Scientist: How does a nanobody grip a helical surface where greasy side chains sit among charged ones? It has to cover the former without stranding the latter away from water. Our target is a ferredoxin from the Terrabacteria group.

Target: MKTLEELKKLRDESLKKMTMRHVKDGFRIQVGMGTCGIASGARPILNAFLEQVEFHDLKNVTVTQVGCMGECAYEPMAELIDESGQSYIYCSLTIPMVREIVDKHIINHQPVHRYLLANRKGA

Starting nanobody: QLQLVESGGGLVQAGGSLRLSCTASGSTSIMGWFRQGPGKEREFVAYISVSIEQTYYADSVKGRFTISRDNAKNTLYLQMNSLKSEDTAVYYCAAVYWDGDTYRKVWGKGTRVTVSS

Co-folded model of the target and the binder:
Amino acid sequence: MKTLEELKKLRDESLKKMTMRHVKDGFRIQVGMGTCGIASGARPILNAFLEQVEFHDLKNVTVTQVGCMGECAYEPMAELIDESGQSYIYCSLTIPMVREIVDKHIINHQPVHRYLLANRKGA
Amino acid sequence: QLQLVESGGGLVQAGGSLRLSCTASGSTSIMGWFRQGPGKEREFVAYISVSIEQTYYADSVKGRFTISRDNAKNTLYLQMNSLKSEDTAVYYCAAVYWDGDTYRKVWGKGTRVTVSS
Repeated sequence: MKTLEELKKLRDESLKKMTMRHVKDGFRIQVGMGTCGIASGARPILNAFLEQVEFHDLKNVTVTQVGCMGECAYEPMAELIDESGQSYIYCSLTIPMVREIVDKHIINHQPVHRYLLANRKGA
Repeated sequence: QLQLVESGGGLVQAGGSLRLSCTASGSTSIMGWFRQGPGKEREFVAYISVSIEQTYYADSVKGRFTISRDNAKNTLYLQMNSLKSEDTAVYYCAAVYWDGDTYRKVWGKGTRVTVSS
């Protein structure tokens, strides 16, 4: 006999699985490793994403490095690309910001709008 | 290869305190705690980033739990204050380390905490 709490848990698990059925590759995280930013900031940002993905078991999330993202004044930068192909470019990143982005945007599907390049450069 | 040994679980009255420990057999980049209550999924509690000594807490424990680390002993602590019945769970230590090729996560065997009213 299932309790109300057990039934709610089964419902939530089923909804999570249905949501993941719409995700082909999940999130792709691309950290900009431009020459001017590497020595001072981008490596710790890359490592913070890798550590968070592993610590939280985010199996459908990939982290890669890419070259200059064309906005050196806003380094360190990372682009998050969701399953629909929607792009979110984060800029002037710090390690606490990475933790918040992983928690809110990746785990809870709520972009952290105040950290986005579009909102910091003037949309 | 990296091993985690937990201790400190037990029975405690609501409103009480308990301190969990977790000792790692080697270097880690993140150490933290998860918990699994009866009939529930395992959930994040807190972690500490070893390299920058920063902490992060789940909202449900913020202000009541404090995570810390003794670098000399490779030991992670979780001080749990103002305990509530909903804190009853098996608490698992987890760590992430660099294995020379990739980041890997390892789990402890868990330590049981029971909060009685």

Colleague: Every structure and outcome here is computed, with no binding measurement behind it. Numbering is sequential along each chain, not by an antibody scheme. Initially, binder I30, F34, F44, Y47, V96 and K105 surround target F55, while binder S49 and Q54 hydrogen-bond to target R99. Each design is built on the best so far, the incumbent, and compared with it.

Scientist: Could T55D with Y103N weaken the interaction?

Colleague: Yes, it likely does. Binder Y103 lies against target L50, E51 and E54, which the smaller asparagine only grazes. Binder position 55 has no steady contact either way, so lost packing is plausible, though neither swap is isolated.

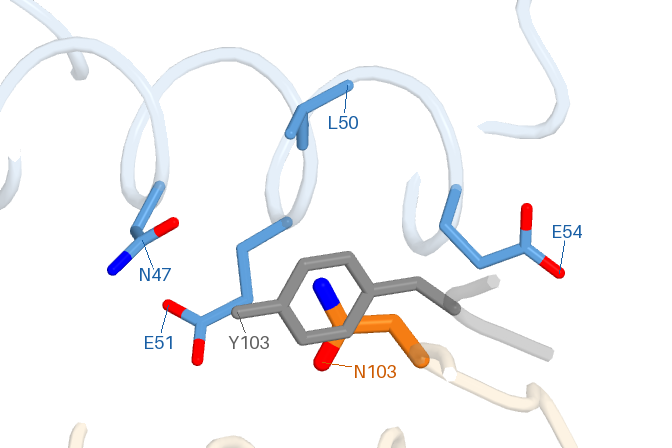
Y103N, with the old side chain gray, the new one orange, and target L50, E51 and E54 blue. Each close-up shows one of several predicted models, with close polar atoms joined by dashes; some don't hold up in repeat predictions, and the text doesn't count them.

Scientist: Does the I30R, Y103P design outperform the incumbent?

Colleague: No, it is predicted to underperform badly. In the incumbent, binder I30 rests on target E51 and F55, and binder Y103 also meets E51. The variant has no reliable pose, so I cannot divide the blame.

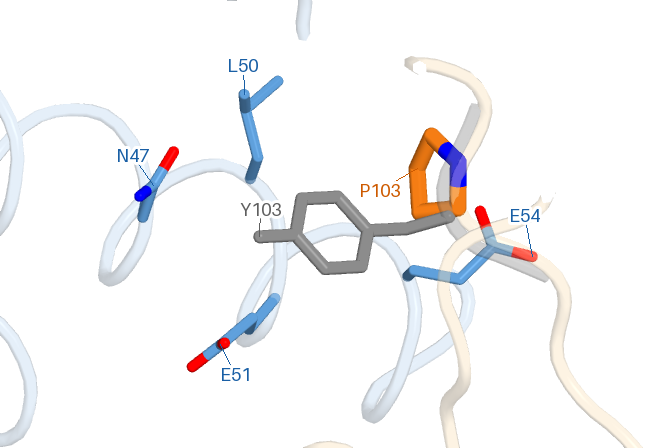
Y103P laid onto the earlier pose, beside target L50, E51 and E54.

Scientist: Does S29D with K105F reduce binding?

Colleague: Yes, predicted binding falls sharply, leaving no trustworthy pose. Binder K105 hydrogen-bonds to target E54 and the F55 backbone, and pairs with target D57. Phenylalanine lacks lysine's charged tip, while binder D29 would put an acid near target E51. Either could hurt.

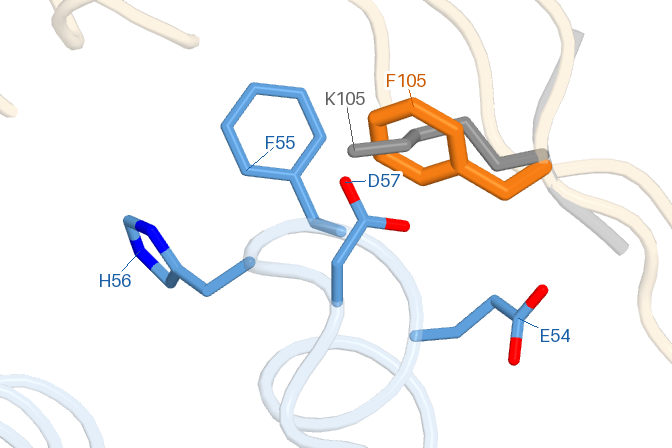
K105F laid onto the earlier pose, beside target E54, F55 and D57.

Scientist: So if I introduce I30N and Y56K, does binding go down?

Colleague: Yes, it drops steeply in the model, and the pose becomes uncertain. Asparagine is a polar substitute for binder I30 against target F55. Binder Y56 has no steady contact here, but its swap may still contribute.

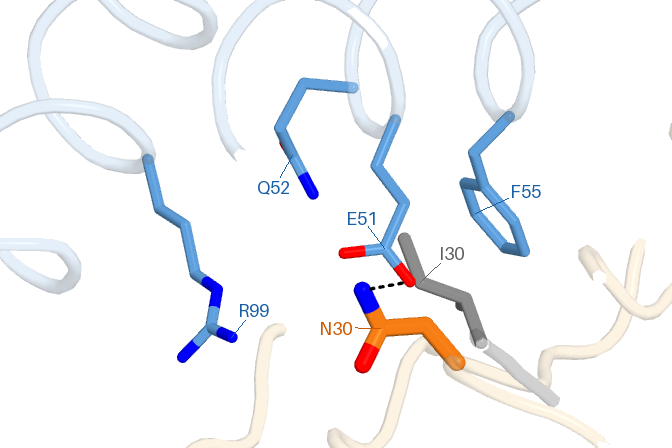
I30N beside target E51 and F55.

Scientist: Could A94Y weaken the interaction?

Colleague: Yes, it is expected to weaken it greatly, with no dependable pose. Binder A94 only brushes target F55, and I infer there is too little room there for a tyrosine ring.

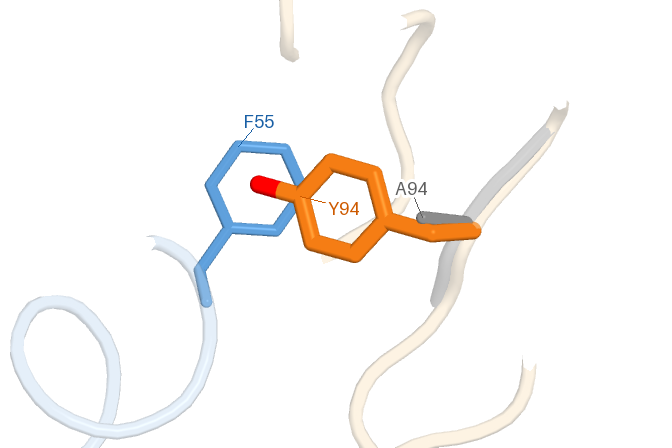
A94Y laid onto the earlier pose, beside target F55.

Scientist: Does Y103P alone outperform the incumbent?

Colleague: Yes, it is predicted to, and it becomes the incumbent. Proline keeps tyrosine's contacts with target L50 and E54 but releases E51. Binder W98 now hydrogen-bonds to that glutamate and settles against target N47 and L50, although binder K105 loses its salt bridge. Proline restricts the backbone, which may shape the loop to present the tryptophan. The earlier pair's setback therefore points to I30R, alone or in combination.

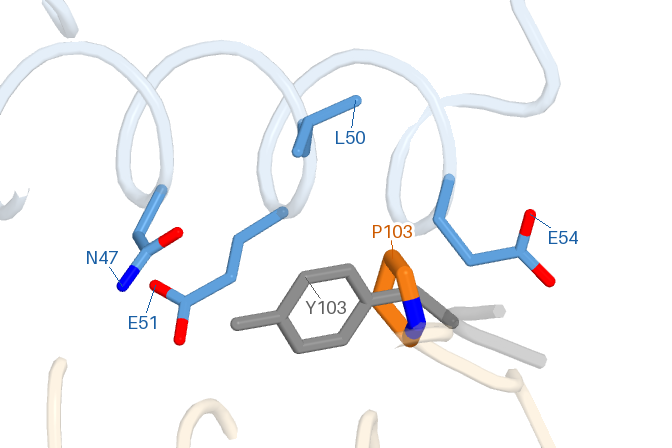
Y103P beside target N47, L50, E51 and E54.

Scientist: Does I30N with K105R reduce binding?

Colleague: Yes, it reduces modelled binding. Binder N30 hydrogen-bonds to target E51 but no longer covers F55. Binder R105 forms a salt bridge with target D57 but lacks lysine's bond to the F55 backbone. The new polar contacts apparently do not repay the losses around F55.

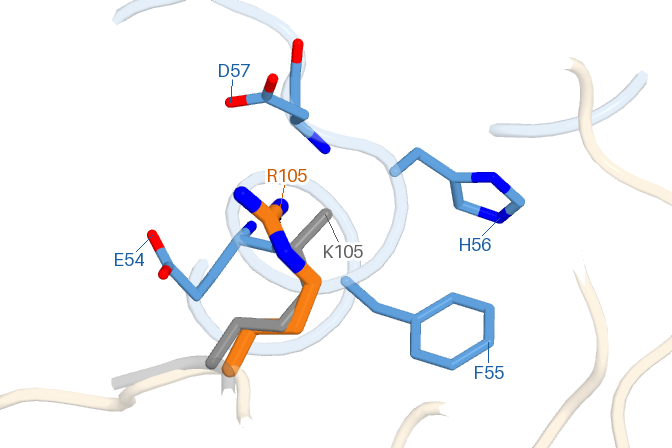
K105R beside target E54, F55 and D57.

Scientist: So if I introduce S49L, does binding go down?

Colleague: Yes, computed binding drops a long way, and no credible pose emerges. Leucine cannot reproduce the hydrogen bond from binder S49 to target R99. That may matter among these particular neighbours, but without a pose the cause stays open.

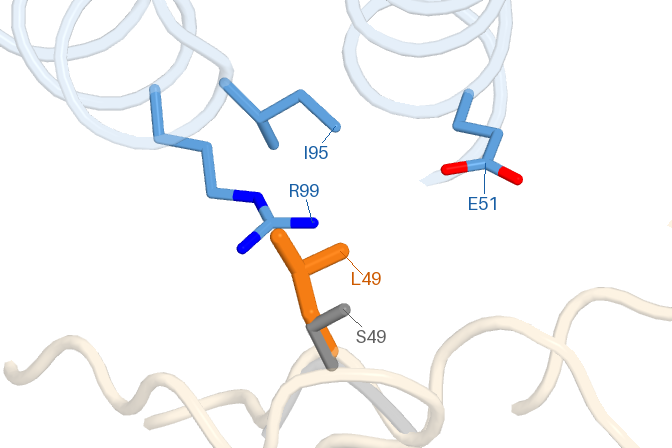
S49L laid onto the earlier pose, beside target I95 and R99.

Scientist: Could I52L with W98R weaken the interaction?

Colleague: Yes, it likely weakens it. Binder L52 retains target I95 and adds P96. Binder R98, however, hardly reaches target N47 and E51, losing tryptophan's hydrogen bond and its contact with target L50. I suspect the missing ring, though both swaps could matter.

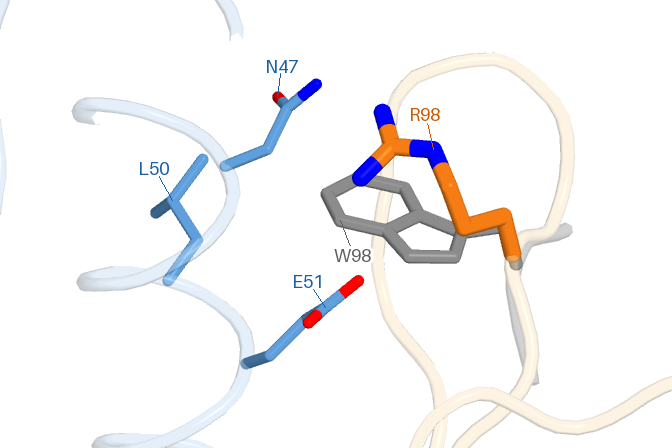
W98R beside target N47, L50 and E51.

Scientist: Does the Y47F, Q54D design outperform the incumbent?

Colleague: Yes, it comes out ahead in the prediction, and both swaps carry forward. Binder F47 gives up a hydrogen bond to target Q52 but lies against Q52, F55 and R99. Binder D54 trades glutamine's contact with target P96 and hydrogen bond to R99 for a salt bridge with that arginine. Binder D59 also pairs with target K104, and binder Y56 reaches target E100. Charge pairing may help, but neither swap earns sole credit.

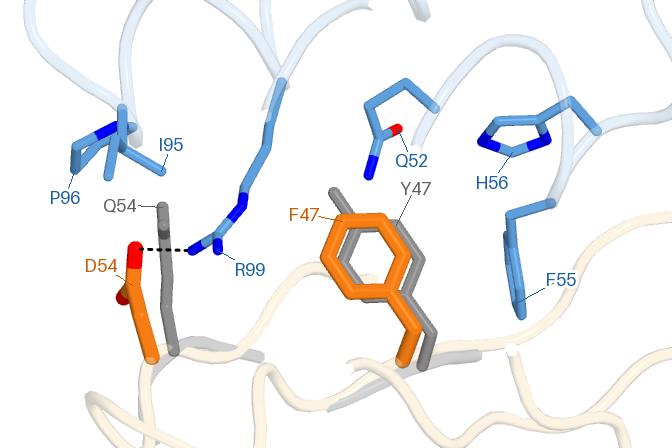
Y47F and Q54D beside target Q52, F55, P96 and R99.

Scientist: Does W98R with P103V reduce binding?

Colleague: Yes, by a large predicted margin. Binder R98 again makes only glancing contact, and binder V103 touches target E51 and E54, so neither position covers target L50. Hydrogen bonds from binder S49 to target R99 and from the binder K105 backbone to target E54 also vanish, suggesting a wider disturbance.

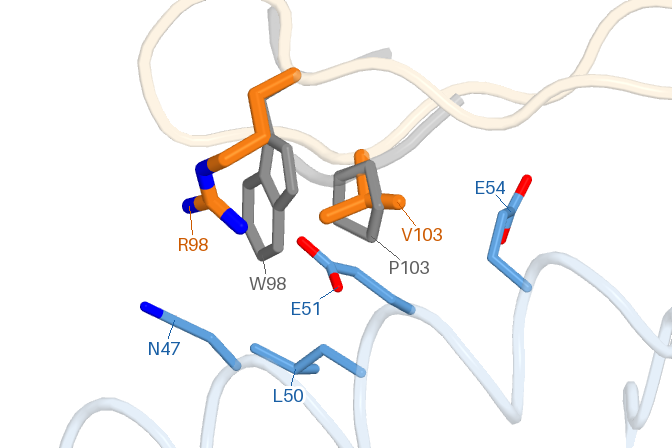
W98R and P103V beside target N47, L50, E51 and E54.

Scientist: So if I introduce P103R and K105Y, does binding go down?

Colleague: Yes, it is expected to plunge, with no reliable placement. Binder P103 and K105 both hold target E54, and the lysine also bridges to target D57 in this incumbent. Losing the proline's constraint, the lysine's charge, or both could unsettle that loop.

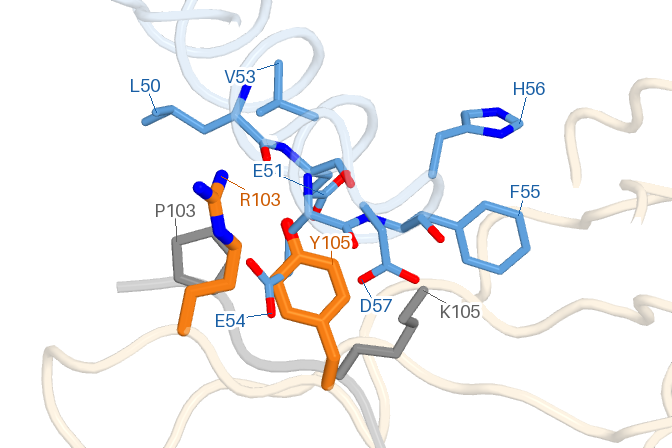
P103R and K105Y laid onto the earlier pose, beside target L50, E54, F55 and D57.

Scientist: Could S49Q with A94Y weaken the interaction?

Colleague: Yes, the model has it much weaker, and docked differently. Binder position 49 leaves target R99 to hydrogen-bond with N47 and the P44 backbone. Binder position 94, formerly skimming target F55, bonds to E54. This fits tyrosine crowding the original arrangement, and shows that new hydrogen bonds need not mean progress.

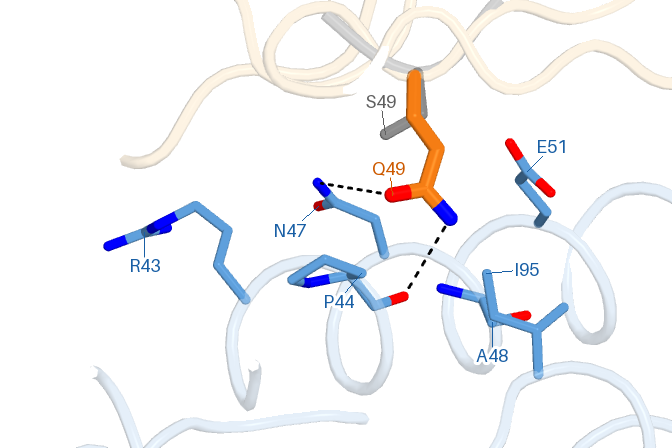
S49Q beside target P44 and N47, with the old binder laid onto the new pose.

Scientist: Does the I30R, F47Y design outperform the incumbent?

Colleague: No, it underperforms in the prediction. Binder Y47 regains its bond to target Q52. Binder R30 keeps isoleucine's contacts and forms a salt bridge with target E51, but approaches the likewise positive target R99. Binder S49 and W98 lose their hydrogen bonds to R99 and E51, so repulsion and competition may outweigh the gains.

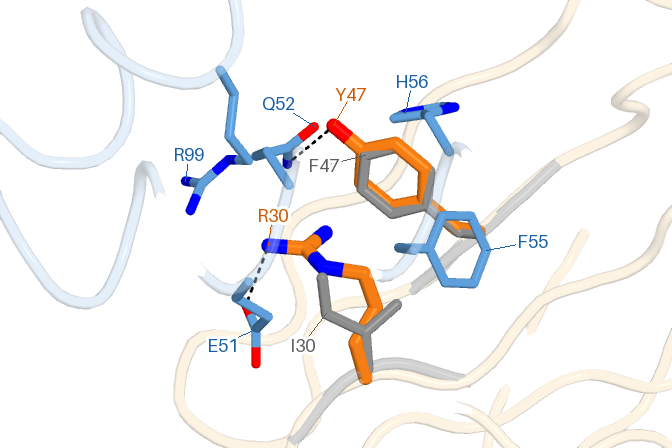
I30R and F47Y beside target E51, Q52, F55 and R99, with the old binder laid onto the new pose.

Scientist: Does S49E with W98T reduce binding?

Colleague: No, predicted binding holds about level, and the incumbent stays. Binder E49 replaces serine's hydrogen bond to target R99 with a salt bridge and also bonds to target Q52, while binder I52 and T55 gain contacts nearby. Binder T98 loses nearly all of tryptophan's contact. Gains on one side may offset losses on the other.

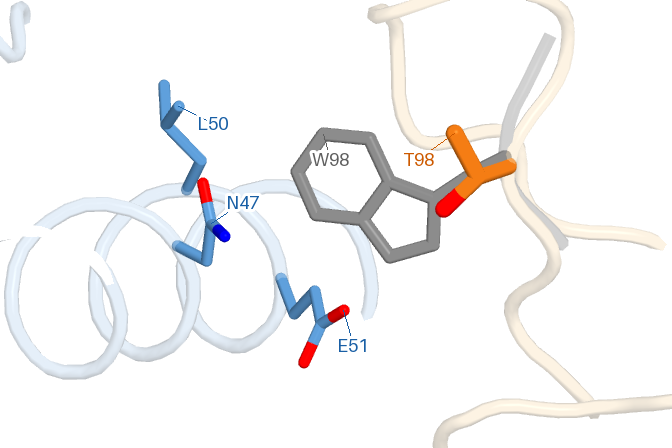
W98T beside target N47, L50 and E51.

Scientist: So if I introduce Y56K alone, does binding go down?

Colleague: Yes, it drops heavily in the model, leaving no convincing pose. In this incumbent, binder Y56 lies along target R99, E100 and D103 and hydrogen-bonds to D103. Lysine might suit the acids, but it removes a broad ring and brings positive charge toward the arginine.

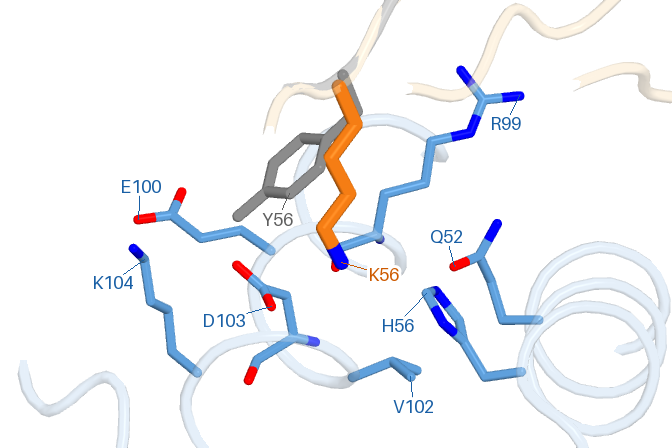
Y56K laid onto the earlier pose, beside target R99, E100 and D103.

Scientist: Could F47Y with S49L weaken the interaction?

Colleague: Unlikely; it is predicted to strengthen it, giving a new incumbent. Binder Y47 restores the hydrogen bond to target Q52, and binder L49 rests against target R99 where serine hydrogen-bonded. Binder I52 gains target I95 and P96, and binder S29 gains target E51. Meanwhile binder D54 loses its salt bridge, and binder F44 and Y56 release target H56 and E100.

This design differs from the earlier S49L variant only by Q54D, so leucine's value appears to depend on its neighbours. The contacts do not explain how the aspartate helps.

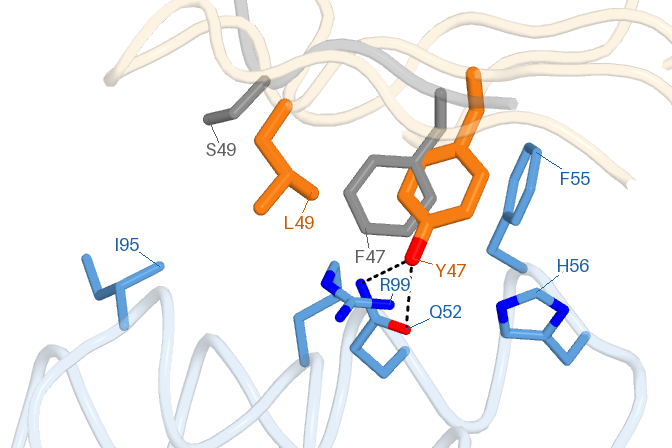
F47Y and S49L beside target Q52, F55, I95 and R99.

Scientist: Does the G32W design outperform the incumbent?

Colleague: No, its computed binding is far poorer, with no settled pose. Binder G32 sits just within reach of target F55. As with binder A94, sparse contact probably does not mean spare room for a large ring.

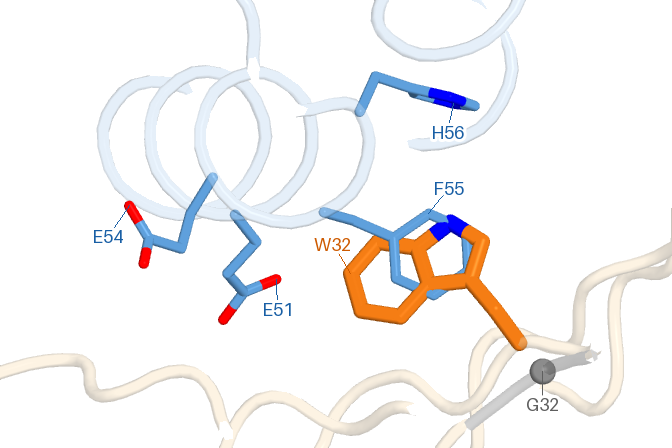
G32W laid onto the earlier pose, beside target E51, E54 and F55.

Scientist: Does Y56W with K105H reduce binding?

Colleague: Yes, a severe reduction is predicted, and the pose is unresolved. Binder Y56 now leans on target R99 and hydrogen-bonds to it, which bulkier tryptophan may not manage. Histidine is shorter than binder K105 and mostly neutral, so it may miss the target F55 backbone. Their effects cannot be separated.

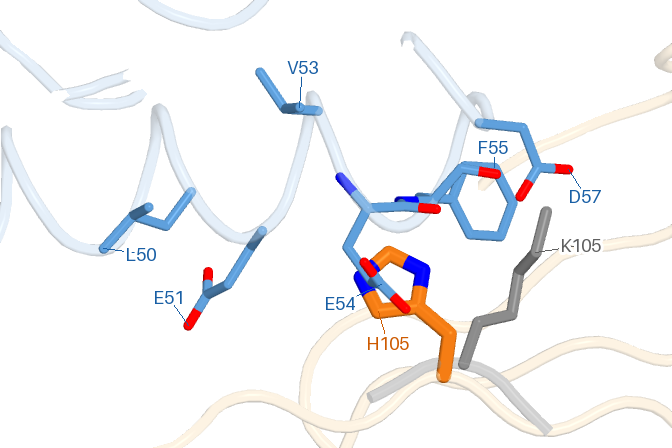
K105H laid onto the earlier pose, beside target E54, F55 and D57.

Scientist: Which design ranks best overall?

Colleague: The one carrying S49L, Q54D and Y103P, with binder position 47 back at tyrosine. Its predicted binding is far better than the start's, and its interface is modelled with confidence.

Final nanobody: QLQLVESGGGLVQAGGSLRLSCTASGSTSIMGWFRQGPGKEREFVAYILVSIEDTYYADSVKGRFTISRDNAKNTLYLQMNSLKSEDTAVYYCAAVYWDGDTPRKVWGKGTRVTVSS

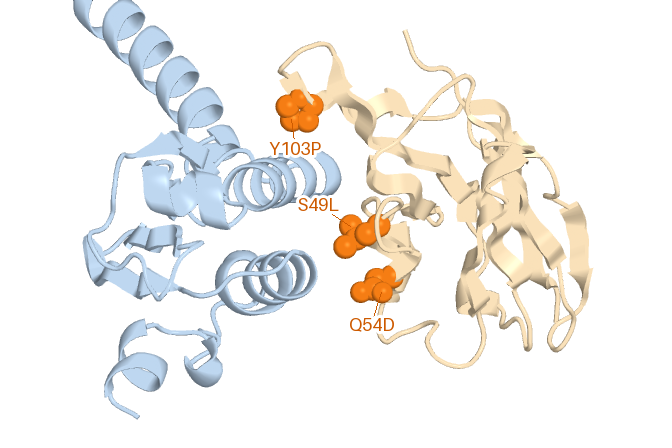
The final complex, with the target pale blue, the binder pale orange, and S49L, Q54D and Y103P as orange spheres.

Scientist: So what does this target want from a binder?

Colleague: The predictions favor a hydrophobic cradle for target F55, built from binder I30, F34, F44, Y47 and V96. They favor a broad ring at binder 98 and proline at 103 to cover target L50, and lysine at binder 105 to engage target E54 and the F55 backbone. Around target R99, they favor binder Y47 and Y56, with L49 when D54 accompanies it, and aliphatic binder I52 against target I95 and P96.

On the binder, they argue against large rings at 32 and 94 and lysine at 56. Less certainly, since those swaps come in pairs, they disfavor polar or charged residues at 30, arginine at 98, and replacing K105.